# Side-chain swaps in a nanobody against tRNA 2-thiouridine synthesizing protein A

Target, tRNA 2-thiouridine synthesizing protein A from Actinomycetes: MSPVVLDGGDRRCVLLLIELRKLTTTLPGGAVVHLIATDPAAPIDLPAWCHLTGHEYLGPVDGHDRPAYGVRVTAGATVTRADRPWHRSDV

Starting nanobody, numbered sequentially along the chain: QVQLVESGGGLVQAGGSLRLSCAVSGRLSSDNAMGWFRQAPGKEREFVATIFVIDDFTLYADSVKGRFTISRDTAKNMVFLQMNSLKIEDTALYYCAVGDLRRSGSFKSTGFANYWGQGTQVTVSS

Predicted complex (target, then binder):
């Protein structure tokens, strides 16, 4: 199954986590996302986000022209608030 | 409302070890994360490590992974940074910090933290 690519470009990682929240709510458990992100905060913020939500952080991934990081979607993972990437929603 | 006092800095030879302590006065909640940042002369303050109050989940800057360990003593309301295999590049003023997970800021960014200590100096000599 091919990974879903989210091209975050040069945007700050906290903004990309908001987009990642949106994307992962549309995907089945076991789906893999490759987040392209050049922000040096990504390899710190992304594992934290995965820990807080229950998604699986896969670490850096190959096959892209810029730094990319893998996330495996967990069914039933906690959704963060739309504007607060670290604040888990009770929705 | 929260005050932070670092201690344990000093002069140490490269390859040596040092343990930093941070005494926290005030109440912490499960929505807090605690961390260490450092600032070398002429450089911006940079992230070192963080630990979540709720479950002790830890994060490290790549430059310190495998050498530094962040930990807490919940009973004494203290945070520690065990620094092993010290390098000259680790020379810096080290700050303890507390942040609130309900805010939107990167853990790498100084904007993560609501409260800072005054810092403790670590100097690594050859």
């Amino acid at each position: 199954m091919s990974p879903v690519v989210l091209d975050g470009g040069d945007r700050r990682c906290v903004l990309l986590l908001i987009e990642l929240r949106k994307l992962t709510t549309t995907l089945p458990g076991g789906a893999v996302v490759h987040l392209i992100a050049t922000d040096p905060a990504a390899p710190i913020d992304l594992p934290a986000w995965c820990h807080l939500t229950g998604h699986e952080y896969l670490g850096p991934v190959d096959g892209h022209d810029r730094p990319a990081y893998g996330v495996r979607v967990t069914a039933g993972a906690t959704v963060t608030r739309a504007d607060r990437p670290w604040h888990r929603s009770d929705v | 409302q929260v005050q932070l006092v670092e201690s344990g800095g000093g002069l140490v030879q490269a390859g040596g070890s040092l343990r930093l302590s941070c005494a926290v006065s005030g109440r912490l909640s499960s929505d807090n994360a605690m961390g260490w940042f450092r600032q070398a002369p002429g450089k911006e303050r940079e992230f070192v490590a963080t630990i979540f109050v709720i479950d002790d989940f830890t994060l490290y800057a790549d430059s310190v992974k495998g050498r530094f360990t962040i930990s807490r003593d919940t009973a004494k309301n203290m945070v520690f940074l065990q620094m092993n295999s010290l390098k000259i590049e680790d020379t810096a003023l080290y700050y303890c910090a507390v942040g609130d997970l309900r805010r939107s800021g990167s853990f790498k960014s100084t904007g993560f933290a609501n409260y800072w200590g005054q810092g403790t100096q670590v100097t690594v000599s050859s």

All structures and binding outcomes were predicted by computer, not measured.

## 1. Gly105Ser

Gly105, in the nanobody's CDR3, made a backbone hydrogen bond to the target's Trp86. With serine in its place, predicted affinity increased over the starting design. The bond remained, and the nanobody's Ser104 gained one to the backbone of target Asp83. Serine is less flexible than glycine and may have steadied the loop. This variant became the reference, the best design so far and the basis for further swaps.

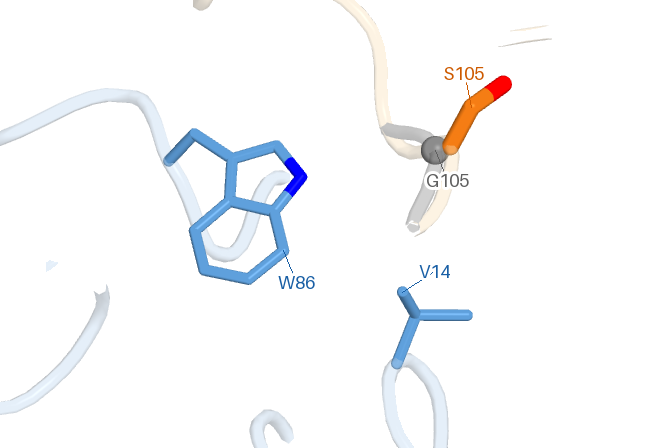
Gly105Ser near target Val14 and Trp86, with the old side chain gray, the new one orange and target residues blue. Only one of the repeated predictions is pictured each time, with dashes for its possible hydrogen bonds; a bond that most other predictions lack is treated as absent in the text.

## 2. Phe52Gln

Phe52 of CDR2 rested against His51 and Leu52 on a target helix. Glutamine was expected to hurt badly, and the variant could not be placed reliably on the target. A flexible, polar amide was probably a poor substitute for a broad hydrophobic ring.

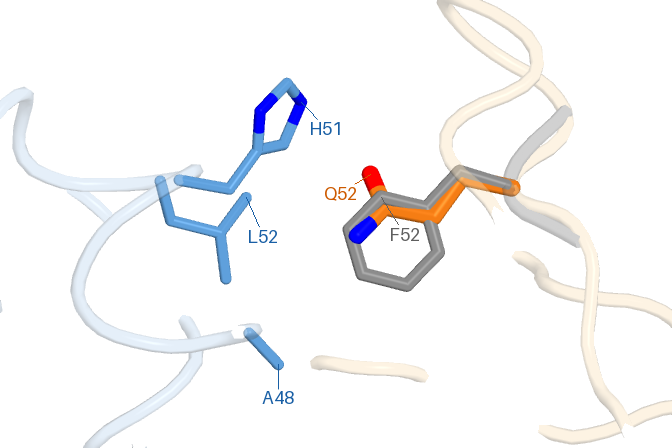
Phe52Gln overlaid on the reference pose, with target Ala48, His51 and Leu52.

## 3. Leu59Phe, Ser105Asp and Ser106Ala

Leu59 in CDR2 touched target Ala48, while in CDR3 the backbone of Ser105 bonded to target Trp86 and Ser106 hydrogen-bonded to target Asp45. The modelled interface deteriorated sharply, leaving no dependable binding position. Added bulk, a new charge or the missing hydroxyl could each have been responsible.

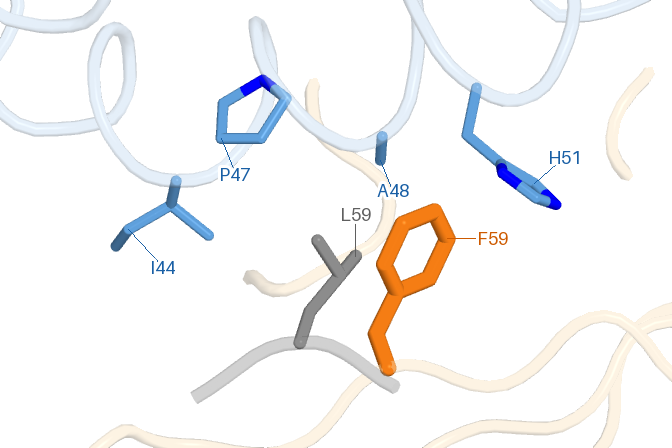
Leu59Phe with target Ile44, Pro47, Ala48 and His51.

## 4. Phe107Tyr

Phe107 of CDR3 lay against the target's Ala48 and Trp86, its backbone hydrogen-bonded to Asp45. Predicted affinity fell steeply with tyrosine, and the binding geometry became uncertain. Only a hydroxyl had been added, suggesting that the site lacked room or a polar partner for it.

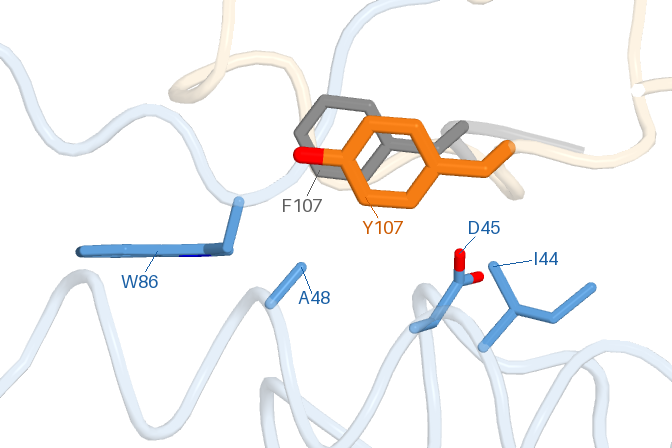
Phe107Tyr with target Ile44, Asp45, Ala48 and Trp86.

## 5. Phe57Tyr

In CDR2, Phe57 contacted the target's Pro47 and His51. Tyrosine left predicted affinity essentially unchanged, so the reference stood. The new ring touched target Ala48 and His51, and the residue hydrogen-bonded to the backbone of Pro47. Here a hydroxyl could apparently find a partner, although that bond may only have repaid the cost of shedding water.

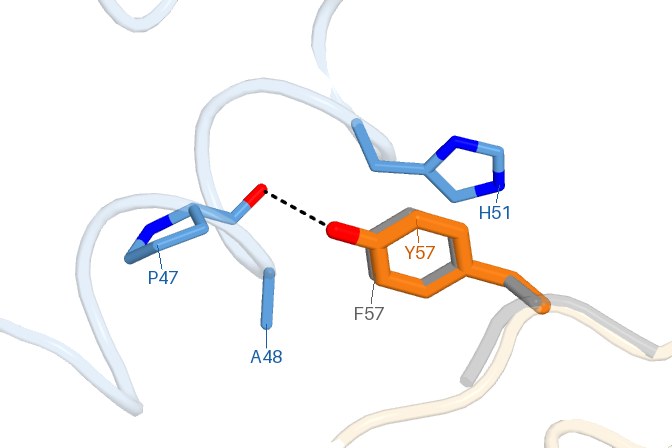
Phe57Tyr with target Pro47, Ala48 and His51.

## 6. Ser106Ile

The nanobody's Ser106 formed a hydrogen bond with target Asp45. Swapping it for isoleucine greatly decreased predicted affinity, and no trustworthy complex emerged. Isoleucine has no hydroxyl to offer a carboxylate, and its branched side chain may also have crowded the site.

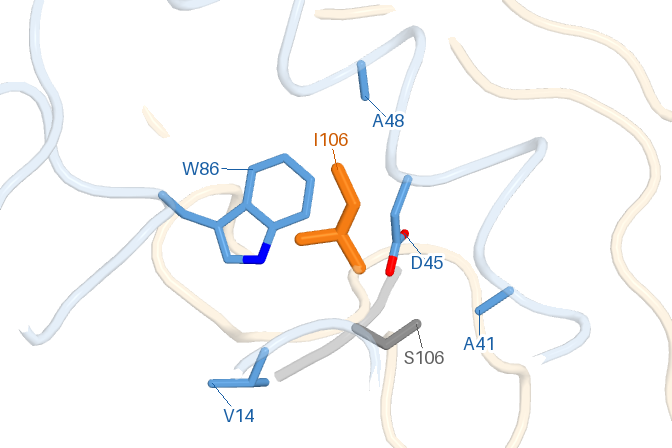
Ser106Ile with target Val14, Ala41, Asp45, Ala48 and Trp86.

## 7. Ser104Pro and Ser105Met

These CDR3 serines made hydrogen bonds to the target, Ser104 to the backbone of Asp83 and Ser105 through its own backbone to Trp86. The modelled interface improved, and the variant became the reference. Pro104 exchanged the Asp83 bond for packing against target Pro85, Met105 kept the Trp86 bond, and the nanobody's Phe57 reached target Ala48. Proline may have stiffened the loop in a useful shape, but neither swap was tested alone.

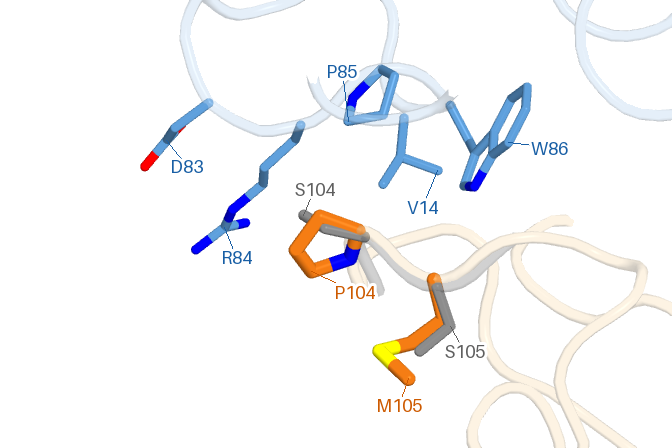
Ser104Pro and Ser105Met with target Val14, Asp83, Arg84, Pro85 and Trp86.

## 8. Asp55Glu, Arg102Lys and Arg103Lys

Asp55 of CDR2 hydrogen-bonded to target His51. In CDR3, Arg102 leaned on target His87, and Arg103 only grazed Trp86. Together the swaps were expected to hurt severely, and the nanobody had no well-defined placement. Every charge was preserved, so side-chain length or shape probably mattered at one or more of these positions.

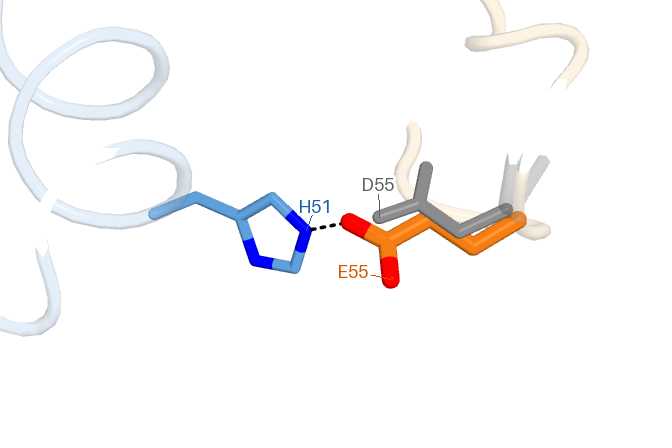
Asp55Glu with target His51.

## 9. Leu101Gly, Met105Gly and Lys108Leu

Within CDR3, Leu101 packed against target Trp86, the Met105 backbone bonded to that same tryptophan, and Lys108 lay across target Pro40, Ala41 and Ile44. Predicted affinity decreased greatly.

Leu108 kept the lysine's partners, but Gly101 made no consistent contact and Gly105 merely brushed target Asp45 and Trp86. Contacts shifted elsewhere too, with the nanobody's Phe52 losing target Leu52 and Pro104 losing target Pro85. The glycines plausibly stripped away packing and loosened the loop, though the effect of Leu108 could not be separated from theirs.

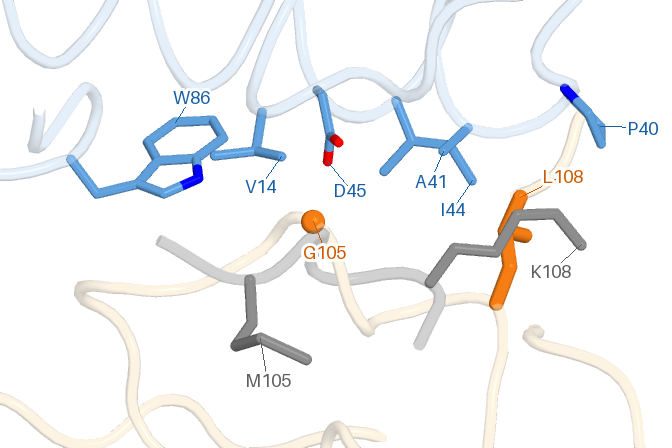
Lys108Leu and Met105Gly with target Val14, Pro40, Ala41, Ile44, Asp45 and Trp86.

## 10. Ile54Trp and Phe107Met

Ile54 of CDR2 scarcely reached target Arg88, whereas Phe107 in CDR3 engaged target Asp45, Ala48 and Trp86. The modelled interface deteriorated with this pair. Trp54 packed against target Leu52 and Arg88, and Met107 retained the phenylalanine's partners. The nanobody's Leu59 gained target Pro47, while Phe57 lost Ala48. These contacts did not explain the decline; methionine may have fitted less snugly, or tryptophan may have displaced its neighbours.

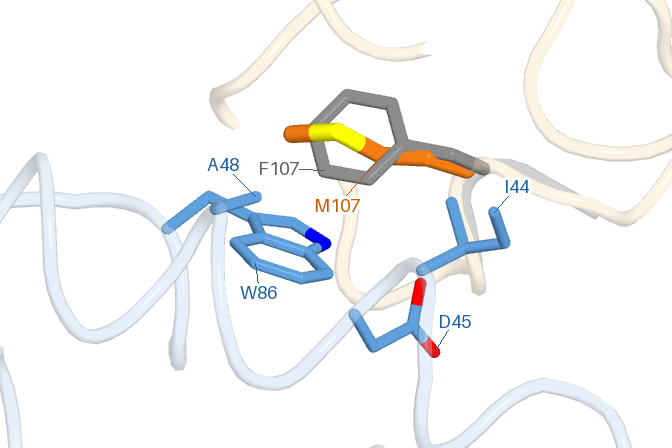
Phe107Met with target Ile44, Asp45, Ala48 and Trp86.

## 11. Ser106Asp

Aspartate replaced the CDR3 serine that hydrogen-bonded to target Asp45. The swap was expected to hurt greatly, and it left the binding orientation unresolved. Two adjacent carboxylates would tend to repel. Alanine, isoleucine and aspartate all lacked serine's hydroxyl, pointing to the need for a small hydrogen-bond donor, although alanine was tested only in combination.

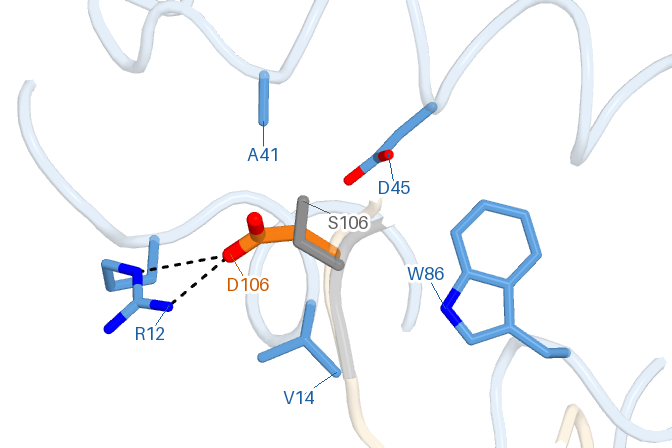
Ser106Asp with target Arg12, Val14, Ala41, Asp45 and Trp86.

## 12. Phe107Ser

The nanobody's Phe107 bridged Ala48 on the target's helix and Trp86 on its loop, with a backbone bond to Asp45. With serine, the modelled interface deteriorated drastically and no convincing arrangement was found. Serine probably left a hydrophobic space unfilled. Taken with the tyrosine result, this suggested a site closely matched to phenylalanine.

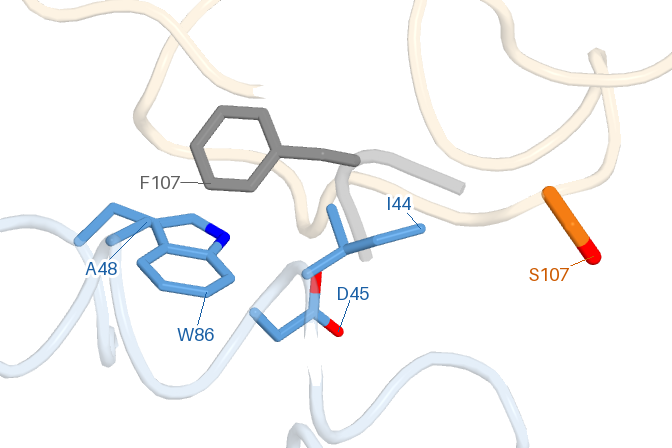
Phe107Ser overlaid on the reference pose, with target Ile44, Asp45, Ala48 and Trp86.

## 13. Phe57Leu

In the current reference, Phe57 of CDR2 sat against target Ala48 and His51. Leucine brought a large decrease in predicted affinity, with no reliable fit to the target. Since tyrosine had been tolerated, the position seemed to need a flat aromatic face as well as hydrophobicity.

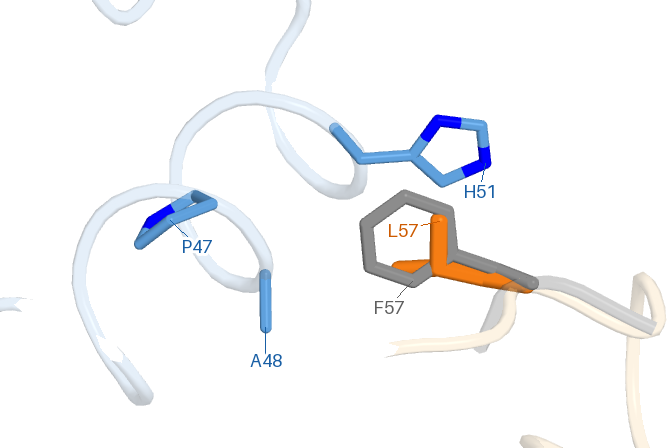
Phe57Leu with target Pro47, Ala48 and His51.

## 14. Pro104Leu

Pro104 in CDR3 nestled against target Pro85. The modelled interface deteriorated greatly when leucine took its place. Leu104 instead packed against target Trp86 and made a backbone hydrogen bond to it, while the nanobody's Leu101 lost that tryptophan. Met105 gained a contact with target Val14, among other shifts. The bulkier residue apparently rearranged the loop, and the new contacts did not compensate.

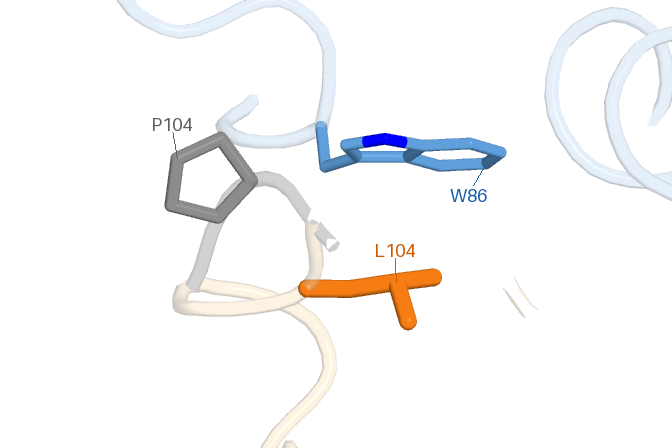
Pro104Leu with target Trp86, the old binder overlaid on the new pose.

## 15. Phe57Arg

Arginine replaced the CDR2 ring that covered target Ala48 and His51. Predicted affinity dropped sharply, and the variant's position on the target was uncertain. Arginine has a planar tip, but its charge and long, flexible stem probably made it a poor mimic of an aromatic ring.

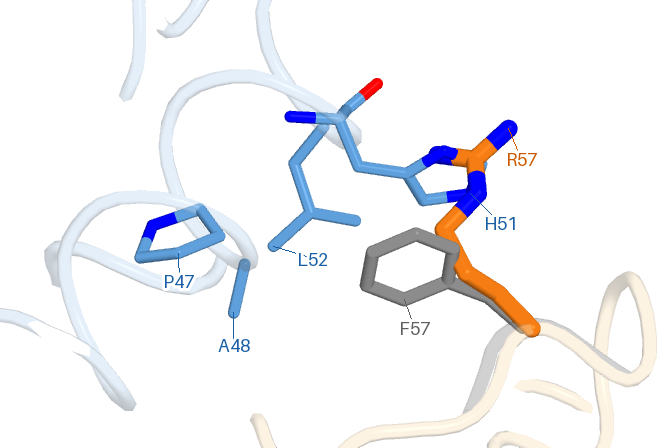
Phe57Arg overlaid on the reference pose, with target Pro47, Ala48, His51 and Leu52.

## 16. Asp31Asn, Leu101Met and Lys108Tyr

Asp31 in CDR1 had no persistent contact with the target. In CDR3, Leu101 touched target Trp86, and Lys108 touched target Pro40, Ala41 and Ile44. The combination was expected to help, and it became the reference.

Met101 now reached target Leu52 as well as Trp86, Tyr108 covered Pro40 and Ala41, and Asn31 still made no lasting contact. The nanobody's Phe57 lost target Ala48, and Pro104 lost Pro85. Methionine's reach and a ring on a nonpolar patch were both plausible benefits, but no single swap could be credited.

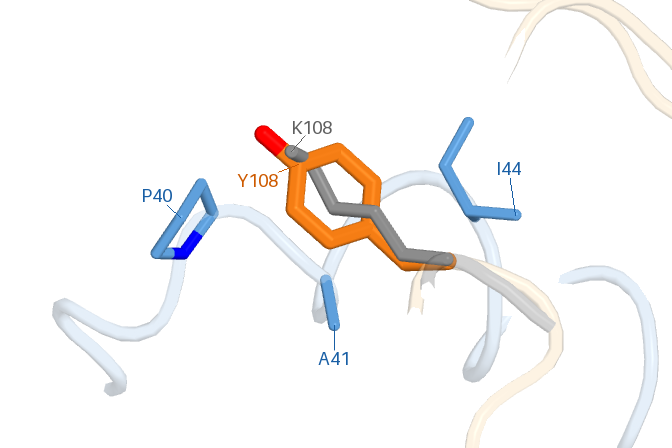
Lys108Tyr with target Pro40, Ala41 and Ile44.

## 17. Phe57Asp

The nanobody's Phe57 now rested on target Pro47 and His51. Aspartate was expected to hurt badly, and no credible complex formed in the prediction. A short, charged group could hardly cover this surface. As with leucine and arginine, loss of the aromatic ring was the likely cause.

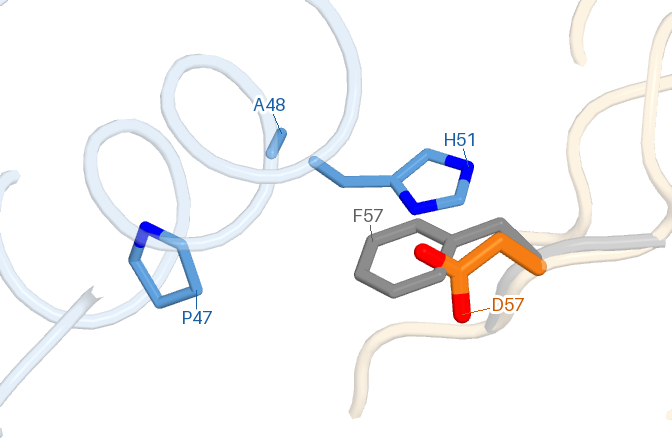
Phe57Asp overlaid on the reference pose, with target Pro47, Ala48 and His51.

## 18. Phe52Val

Phe52 in CDR2 still contacted target His51 and Leu52. Valine caused a large decrease in predicted affinity. It kept no stable contact with the target, although the nanobody's Phe57 regained target Ala48 and Tyr108 reached target Ile44. Valine was probably too short. Together with the glutamine result, this suggested that both size and nonpolar character mattered.

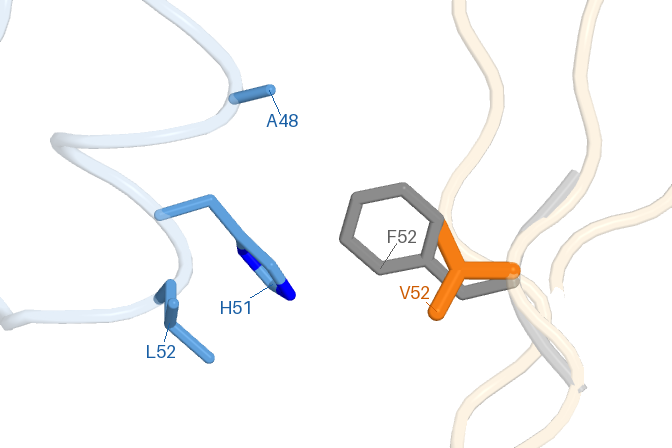
Phe52Val with target Ala48, His51 and Leu52.

## The resulting design and the target's preferences

Variant 16 was the best overall, carrying Asp31Asn, Leu101Met, Ser104Pro, Gly105Met and Lys108Tyr relative to the start. Its interface was modelled with confidence, and its predicted affinity was far higher than that of the starting nanobody.

Final sequence: QVQLVESGGGLVQAGGSLRLSCAVSGRLSSNNAMGWFRQAPGKEREFVATIFVIDDFTLYADSVKGRFTISRDTAKNMVFLQMNSLKIEDTALYYCAVGDMRRPMSFYSTGFANYWGQGTQVTVSS

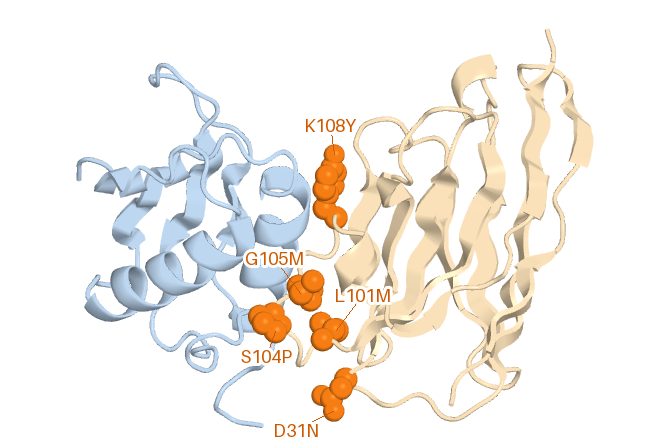
The final complex, with the target pale blue, the nanobody pale orange and side chains that differ from the start as orange spheres.

Along the target's helix, the predictions favored aromatic residues from CDR2: phenylalanine at 52 against His51 and Leu52, and phenylalanine or tyrosine at 57 against Pro47 and His51. Around them, the nanobody's Asp55 hydrogen-bonded to target His51, Leu59 packed against target Ile44 and Ala48, and framework Phe47 also touched Ile44.

In CDR3, they favored serine at 106 to hydrogen-bond with target Asp45, and phenylalanine at 107 to span target Ala48 and Trp86. The backbones of Arg102 and Met105 held the target's loop at Arg84 and Trp86, respectively. Met101 against target Leu52 and Trp86, Pro104 within the loop, and Tyr108 over target Pro40 and Ala41 were favored only as parts of combinations.

The predictions argued against losing the ring at nanobody position 52 or 57, placing bulk or negative charge at 106, shrinking or hydroxylating Phe107, and putting leucine at 104. Gains came from variants that adjusted the surrounding residues while leaving the central aromatic rings and Ser106 in place.